A lysine on one helix of small ribosomal subunit protein bS6c stood out in this binding site: its charged tip could accept polar partners while its long hydrocarbon stem offered a surface for packing. The protein was the target for a nanobody (VHH), called the binder here. No binder described below was made or assayed, so all structures and effects on binding are predictions.

Target sequence: MTKLNSYETLYIVKPELTEDSLAKLIESYQGLLLERGAKNIITQNRGRRTLKYMIKKYKDAHYVQMNYEGNGEVIQLLERAMKINESIVRFLTTAI

Starting binder: EVKLVESGGGLVQPGGSLRLSCAASGGSLIYATMGWYRQTPGKQRDLVADITLLGRTSYGDSVKGRFTISRDNTKNTVYLQMNSLKPEDTAVYYCARLPYPYIDPYSGKGGYWGQGTQVTVSS

Predicted starting complex, target first:
């Protein structure tokens, strides 16, 4: 019986963030996951991409993918933090 | 509950140096972004420097090249080395543990703060 499941969170970030600010934002979410007991965290900066359609008036965004093992509490805390972050345009967490 | 205690402030002549320390108790700082802010009476807190969990640093324009932020995770402590001090550096200096996510480094909102330590630069 395991207490942790595998997840993938894809999030997109406002395009006007500098590379340095984006790196700090990415590190903050990794810190949140680590503090809450997530395991096997892999973060991939997928780069700046043109969106298929505009989201919140943005035509492009920084794409970041995080793969990790966690429980429901970790997911809930991560998504709440992303929801209130004005730099996050959209996020989606999928169980895998 | 994380508690932050600043120390190392004081009176110093222009051109002098001080090293501020920020010790944490009640929780680890190792996964946090930490910052130093300063405030003069009647003004908002200004970012002086911050440091991420992986050691990425940034500085306010007025202190770049003169101040250095560092962390020692084994001592649960963050430092601010202040060199070439000027009268304009006079302020109360605050250590902060920034919230998740890293929000607005210039507002100082949404985090844990120490009580501050006074730095006075005067001839």

Numbering runs sequentially along each chain, without an antibody scheme. The lysine, target K24, and nearby E27 faced the binder's CDR2 loop, while CDR1 and CDR3 converged on target E35 farther along the helix. Each mutant was built from and compared with the reference, the best design up to that point, beginning with the starting binder.

## Mutant 1: T52→L

Binder T52, in CDR2, lay against target K24 and E27 and hydrogen-bonded to E27. With leucine in its place, the mutant underperformed in silico. No reliable binding arrangement emerged, but leucine has no hydroxyl, and placing a larger, nonpolar group beside a carboxylate probably carried a cost.

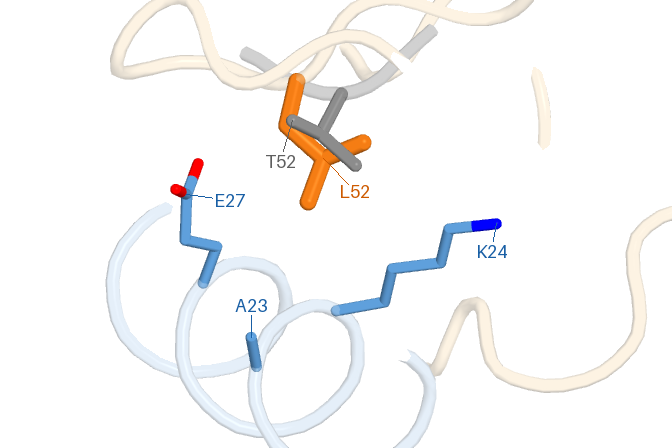
T52→L is shown near target A23, K24 and E27, with the old side chain gray, the new one orange and target residues blue. In every panel, a dashed line is a polar contact in that particular model; only those that persist from model to model count as bonds in the text.

## Mutant 2: Y31→V and Y100→N

Two binder tyrosines changed together. Y31 in CDR1 had touched target G31, L34 and E35, while Y100 in CDR3 had covered target G31 and L32 and hydrogen-bonded to E35. The pair was predicted to be harmful, and the binder's placement became uncertain. Removing two broad rings plausibly left too little surface against the helix, though neither edit could be blamed alone.

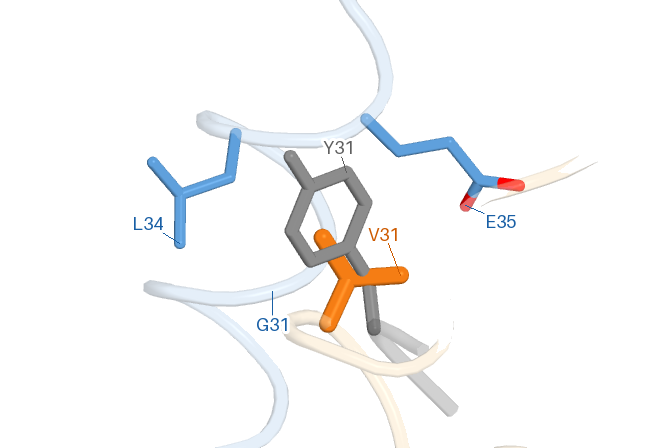
Y31→V is shown beside target G31, L34 and E35.

## Mutant 3: P101→G and Y106→S

In the binder's CDR3, P101 had rested against target Y29 and N85, whereas Y106 had no lasting contact with the target. Together, the edits were predicted to stabilize the complex greatly, and both were carried into the new reference.

The G101 backbone hydrogen-bonded to target S28 and N85, and binder I103 gained contact with target S21. Proline lacks an amide hydrogen and restricts the backbone, so glycine may have let the loop settle closer and bond directly. A contribution from S106 could not be excluded, although it too made no persistent target contact.

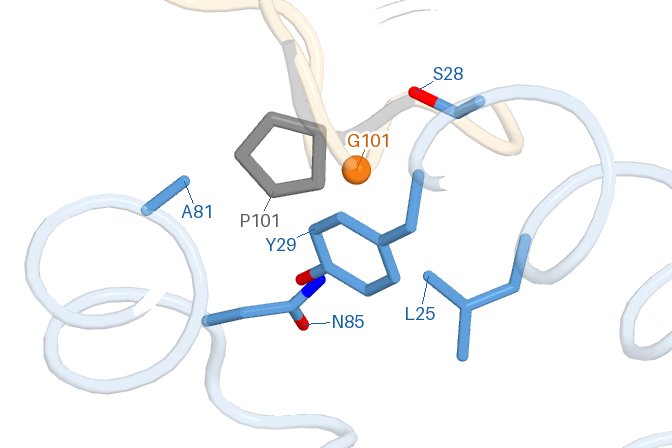
P101→G is shown among target L25, S28, Y29, A81 and N85.

## Mutant 4: G101→K

Lysine replaced binder G101, whose backbone had bonded to target S28 and N85. This mutant underperformed the reference by a wide margin in silico and could not be placed with confidence. A backbone lying so near the target probably left little room for a long side chain.

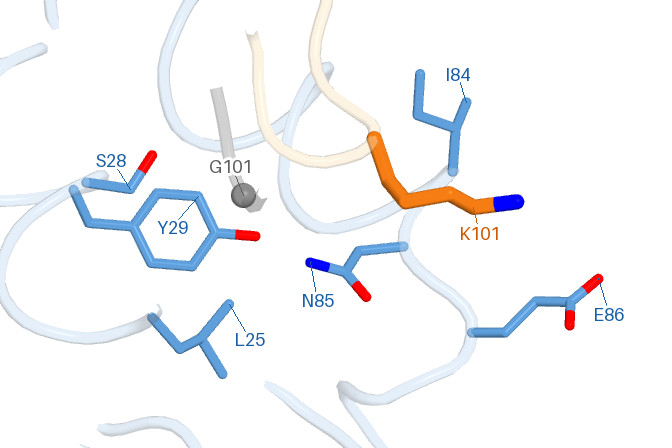
G101→K is laid onto the reference pose, near target S28, Y29, N85 and E86.

## Mutant 5: T52→Q

Binder T52, which touched target K24 and hydrogen-bonded to E27, became glutamine. The edit was predicted to destabilize the complex severely. Q52 touched only K24, and binder R56 lost its salt bridge to E27, although binder L53 gained a backbone hydrogen bond there. Polarity alone was apparently insufficient: the longer side chain may have put its polar group beyond the spot that threonine's hydroxyl occupied.

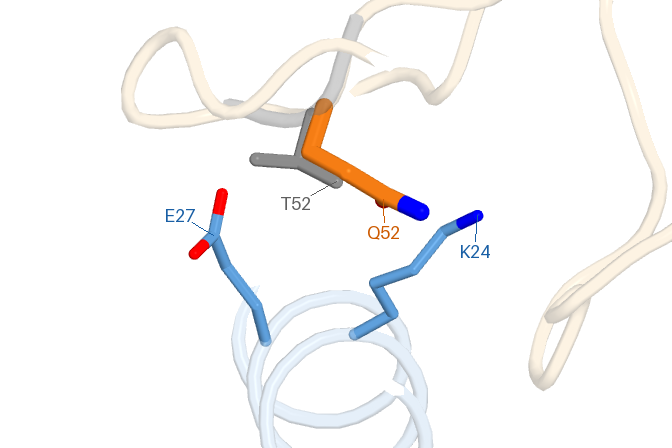
T52→Q is shown with target K24 and E27.

## Mutant 6: T52→Q and L54→H

The same glutamine edit came with histidine at binder position 54. Both T52 and L54 had packed against target E27 and hydrogen-bonded to it, L54 through its backbone. In silico, the double mutant underperformed the reference.

Q52 now touched target K24 and E27 and bonded to the K24 backbone, while H54 stayed against E27 without the backbone bond. Binder L53 reached target Q30 and L34. The deficit was smaller than with T52→Q alone, suggesting that histidine partly compensated by shifting how the loop sat.

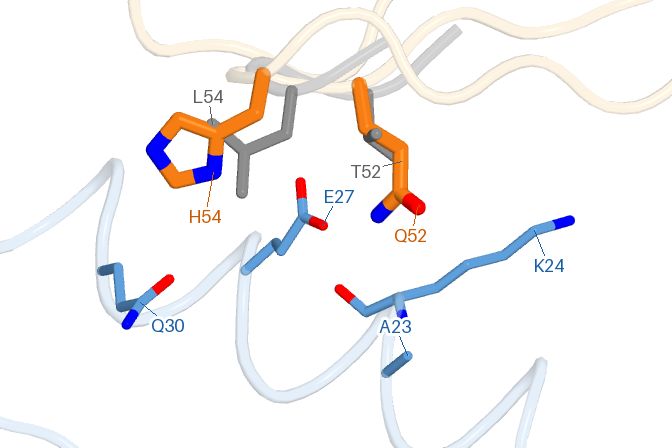
T52→Q and L54→H are shown near target A23, K24, E27 and Q30.

## Mutant 7: G101→H

Histidine was placed at binder position 101, where glycine had made backbone bonds to target S28 and N85. The prediction was a strongly destabilized complex. H101 had no persistent partner on the target, and binder I103 lost target S21 and L25. The ring probably could not fit and displaced this stretch of CDR3.

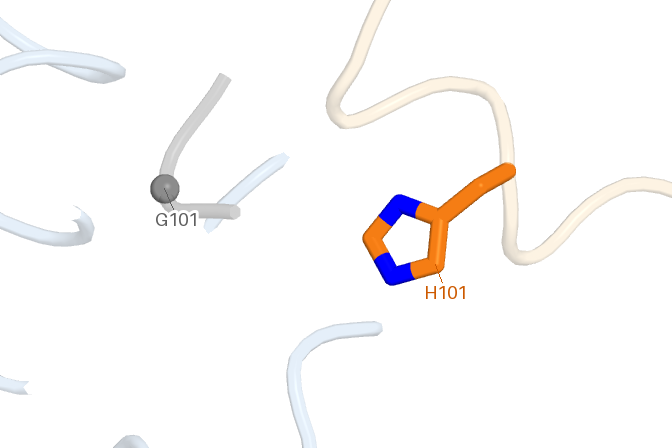
G101→H is shown with the old binder laid onto the new pose, where no target residue is near enough to be drawn.

## Mutant 8: G101→N

Binder G101, the backbone partner of target S28 and N85, became asparagine. This edit was predicted to be very harmful. N101 leaned on target I84 and N85 but made neither of glycine's hydrogen bonds. Binder Y100 picked up a backbone bond to S28, while binder I103 lost target S21 and L25. Even a modest polar side chain seemed enough to unseat the loop.

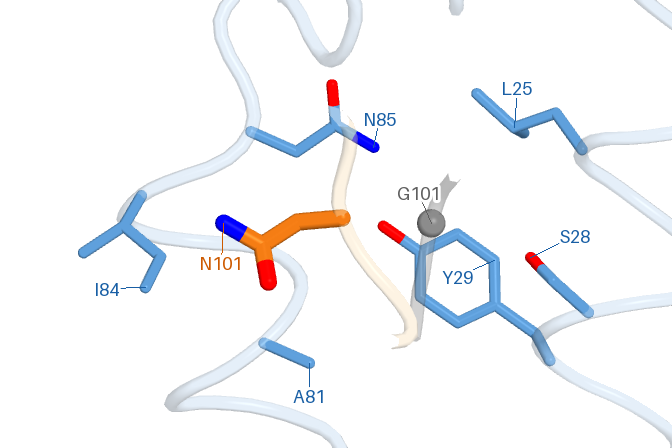
G101→N is shown with nearby target residues, including S28, Y29, I84 and N85.

## Mutant 9: T52→K and S58→Y

Two small hydroxyl residues of the binder's CDR2 were replaced: T52, hydrogen-bonded to target E27, and S58, hydrogen-bonded to target K24. The mutant badly underperformed in silico, leaving no dependable structure to inspect. A lysine might have paired with E27, but it would also have approached the positive K24. Repulsion or crowding was plausible, with each edit's share unknown.

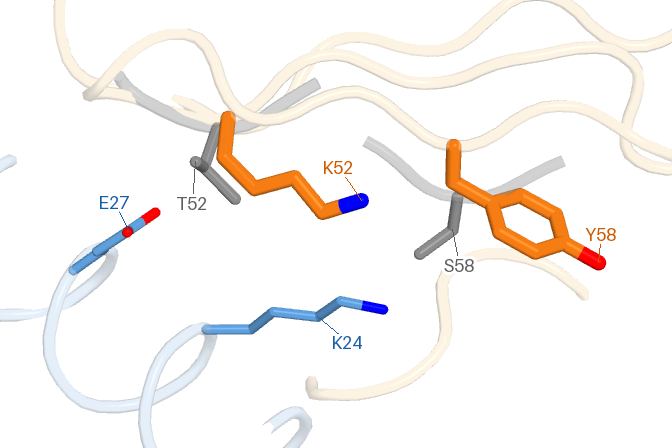
T52→K and S58→Y are shown beside target K24 and E27.

## Mutant 10: Y100→L

In the reference, binder Y100 lay on target L32 and hydrogen-bonded to E35. Leucine there was predicted to destabilize the complex markedly. L100 retained the L32 contact but could not make the hydrogen bond. Elsewhere, binder R56 stopped packing against target K24, and binder I103 against target S21. The position seemed to need tyrosine's reach or polar tip as well as hydrophobic surface.

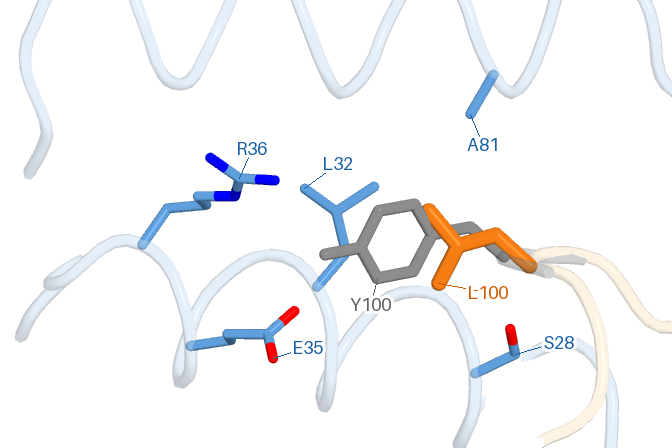
Y100→L is shown among target S28, L32, E35, R36 and A81.

## Mutant 11: T52→Y

Tyrosine took the place of binder T52, which sat against target K24 and E27 and bonded to the latter. The edit was predicted to be harmful. Y52 touched both residues without the hydrogen bond, and binder D50 lost its salt bridge to K24, although binder L53 added contacts with target E27 and Q30. A hydroxyl at the end of a large ring probably lay too far out to stand in for threonine's.

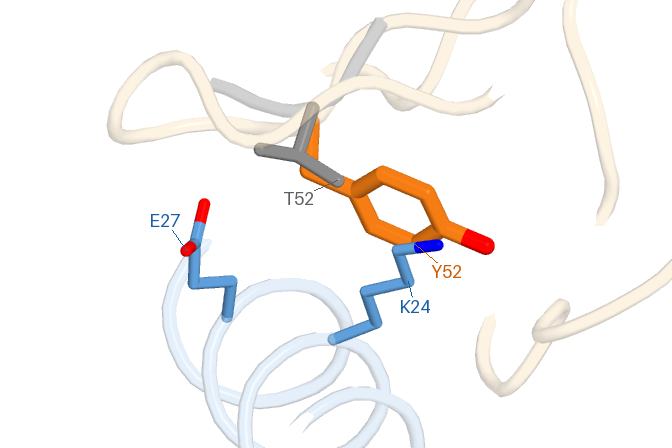
T52→Y is shown against target K24 and E27.

## Mutant 12: R97→Y and Y102→D

Binder R97 had formed a salt bridge with target E35, while binder Y102 only grazed target K24 and S28. Changing both was predicted to be highly destabilizing, and the complex had no well-defined geometry. Tyrosine could not replace arginine's charge, and aspartate brought a negative charge toward a helix already bearing several. Either effect could have contributed.

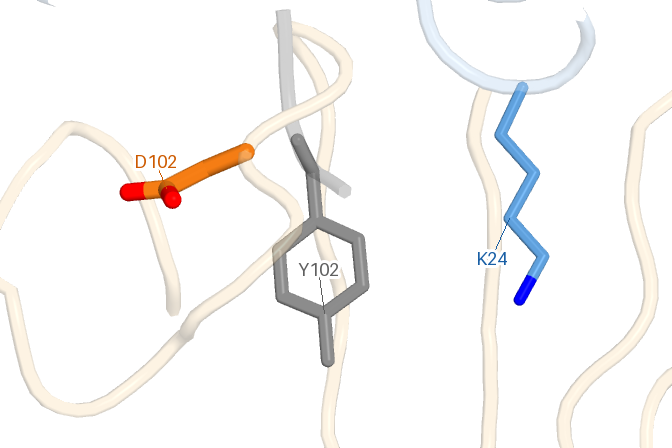
Y102→D is shown near target K24.

## Mutant 13: G101→I

Isoleucine was introduced at binder G101, where the backbone met target S28 and N85. In silico, this mutant greatly underperformed, and its contacts could not be assigned reliably. Isoleucine branches right next to the backbone, which would be expected to obstruct the close approach that glycine allowed.

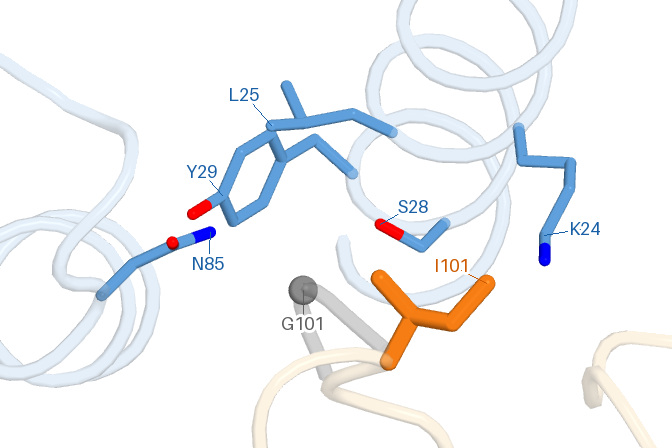
G101→I is shown among target K24, L25, S28, Y29 and N85.

## Mutant 14: R56→P and G101→R

Binder R56 had made salt bridges with target D20 and E27 and lain along A23 and K24. Binder G101 had bonded to target S28 and N85. The combined edits were predicted to be very harmful, and no trustworthy pose resulted. Proline removed the charge behind those salt bridges, while arginine probably crowded position 101, but the two costs could not be separated.

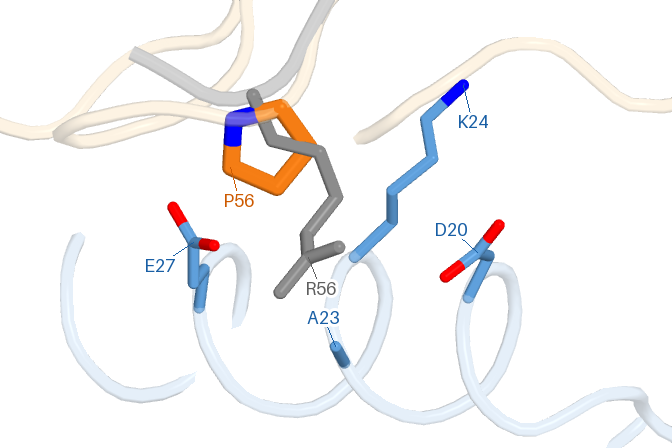
R56→P is laid onto the reference pose, beside target D20, A23, K24 and E27.

## Mutant 15: R97→G and Y100→R

Both edited binder residues had engaged target E35, R97 by a salt bridge and Y100 by a hydrogen bond. Y100 had also touched target L32. A large destabilization was predicted, with the binding mode left unresolved. An arginine at position 100 apparently could not make up for the two original side chains, perhaps because a charge helps only when suitably placed.

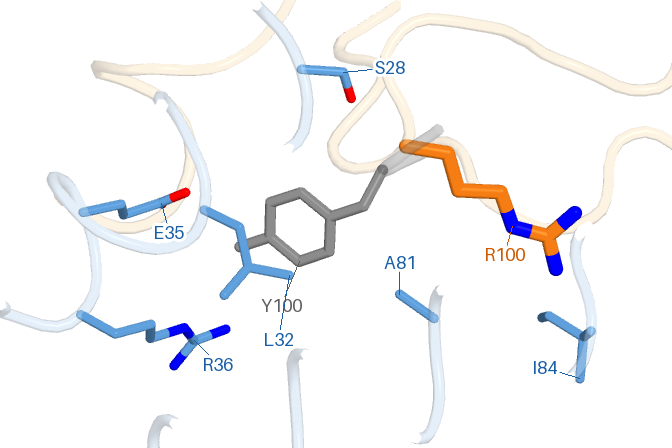
Y100→R is laid onto the reference pose, with target residues including L32, E35 and R36.

## Mutant 16: Y100→M

Methionine replaced binder Y100, the partner of target L32 and E35. The mutant underperformed the reference in silico. M100 packed against target G31, L32 and E35 without the hydrogen bond, while the backbones of binder G101 and Y102 gained bonds to target Y29 and S28, respectively. The loss was milder than with leucine, possibly because the flexible chain fitted better, but both lacked tyrosine's ring and hydroxyl.

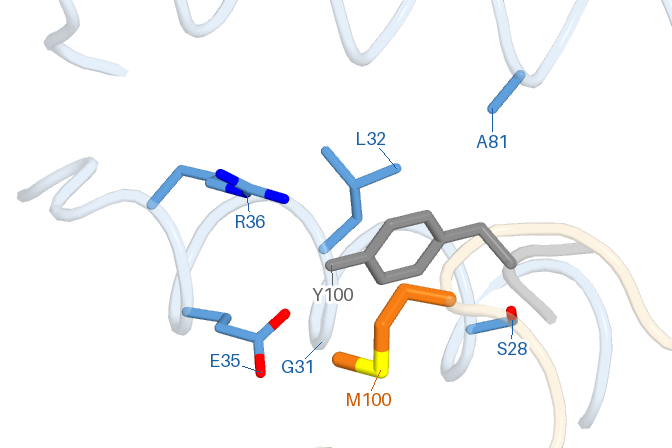
Y100→M is shown with surrounding target residues, including G31, L32 and E35.

## Mutant 17: I103→L

Binder I103 had touched target L17, S21, K24 and L25 and made a backbone hydrogen bond to K24. Exchanging it for its isomer leucine was predicted to be very helpful, and this mutant became the reference.

L103 lay against target N85 instead. Binder T57 gained a backbone bond to target K24, and binder Y100 reached target Y29 and A81. In exchange, binder R56 lost its salt bridge to target D20, and binder G101 its bond to N85. Moving the side-chain branch outward may have let CDR3 repack, although the contacts alone did not explain so large a gain.

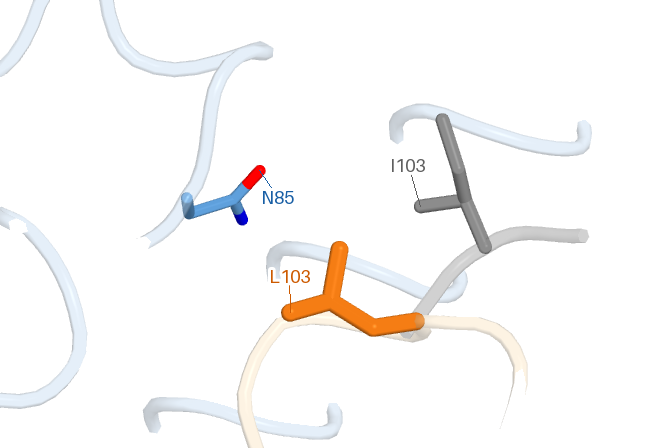
I103→L is shown near target N85, with the old binder laid onto the new pose.

## Mutant 18: S58→T

Binder S58, hydrogen-bonded to target K24, gained a methyl group by becoming threonine. The edit was predicted to destabilize the complex substantially. T58 kept the bond, but binder T57 lost its own to K24. Binder Y100 traded target Y29 and A81 for packing against G31 and E35, and binder G101 regained its bond to target N85. The added bulk may have shifted the binder enough to undo part of the previous rearrangement.

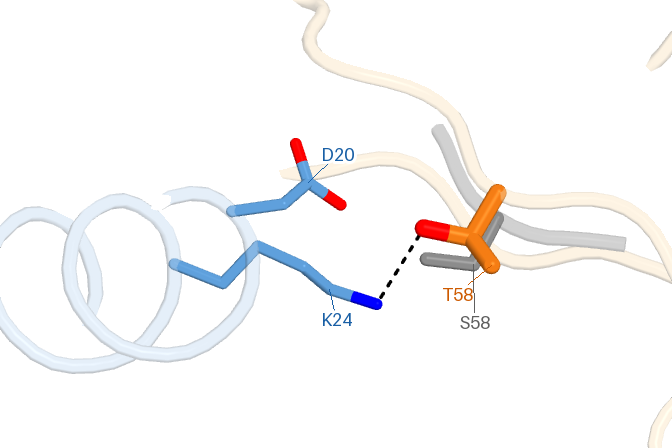
S58→T is shown beside target D20 and K24.

## The final design and what the target favored

Mutant 17 was the best design overall. It carried P101→G, I103→L and Y106→S, and far outperformed the starting binder in silico.

Final binder: EVKLVESGGGLVQPGGSLRLSCAASGGSLIYATMGWYRQTPGKQRDLVADITLLGRTSYGDSVKGRFTISRDNTKNTVYLQMNSLKPEDTAVYYCARLPYGYLDPSSGKGGYWGQGTQVTVSS

Its interface was predicted with confidence. Besides the contacts described above, binder Y102 lay against target S21, K24 and L25, while binder K109 bonded to the backbone of target I84 and formed a salt bridge with E86.

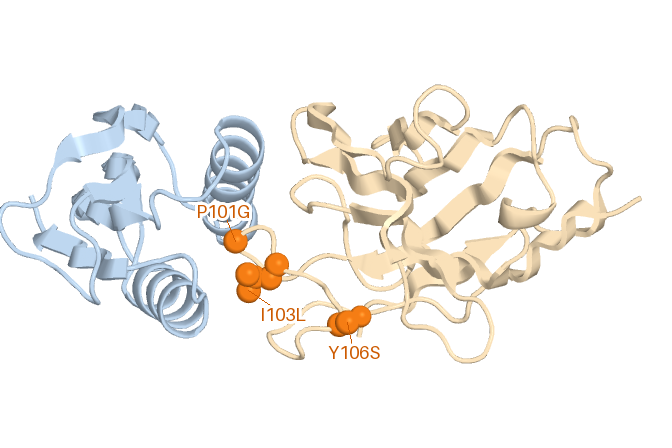
The final complex is shown with the target pale blue, the binder pale orange and the side chains that differ from the start as orange spheres.

Around target K24 and E27, the predictions favored a closely fitted polar CDR2: acidic D50 and basic R56 for salt bridges, and the small hydroxyl residues T52 and S58 for hydrogen bonds. Around target L32 and E35, they favored aromatic Y31 and Y100 with positive R97 on the binder. The evidence was most direct for T52, S58 and Y100, since Y31, R56 and R97 changed only in pairs and D50 never changed. Toward target S28 and N85, the preferred binder had glycine at 101, exposing its backbone, and leucine at 103.

The predictions argued against adding a side chain at binder position 101, enlarging 52 or 58, trading Y100 for an aliphatic residue, or stripping target E35 of its partners.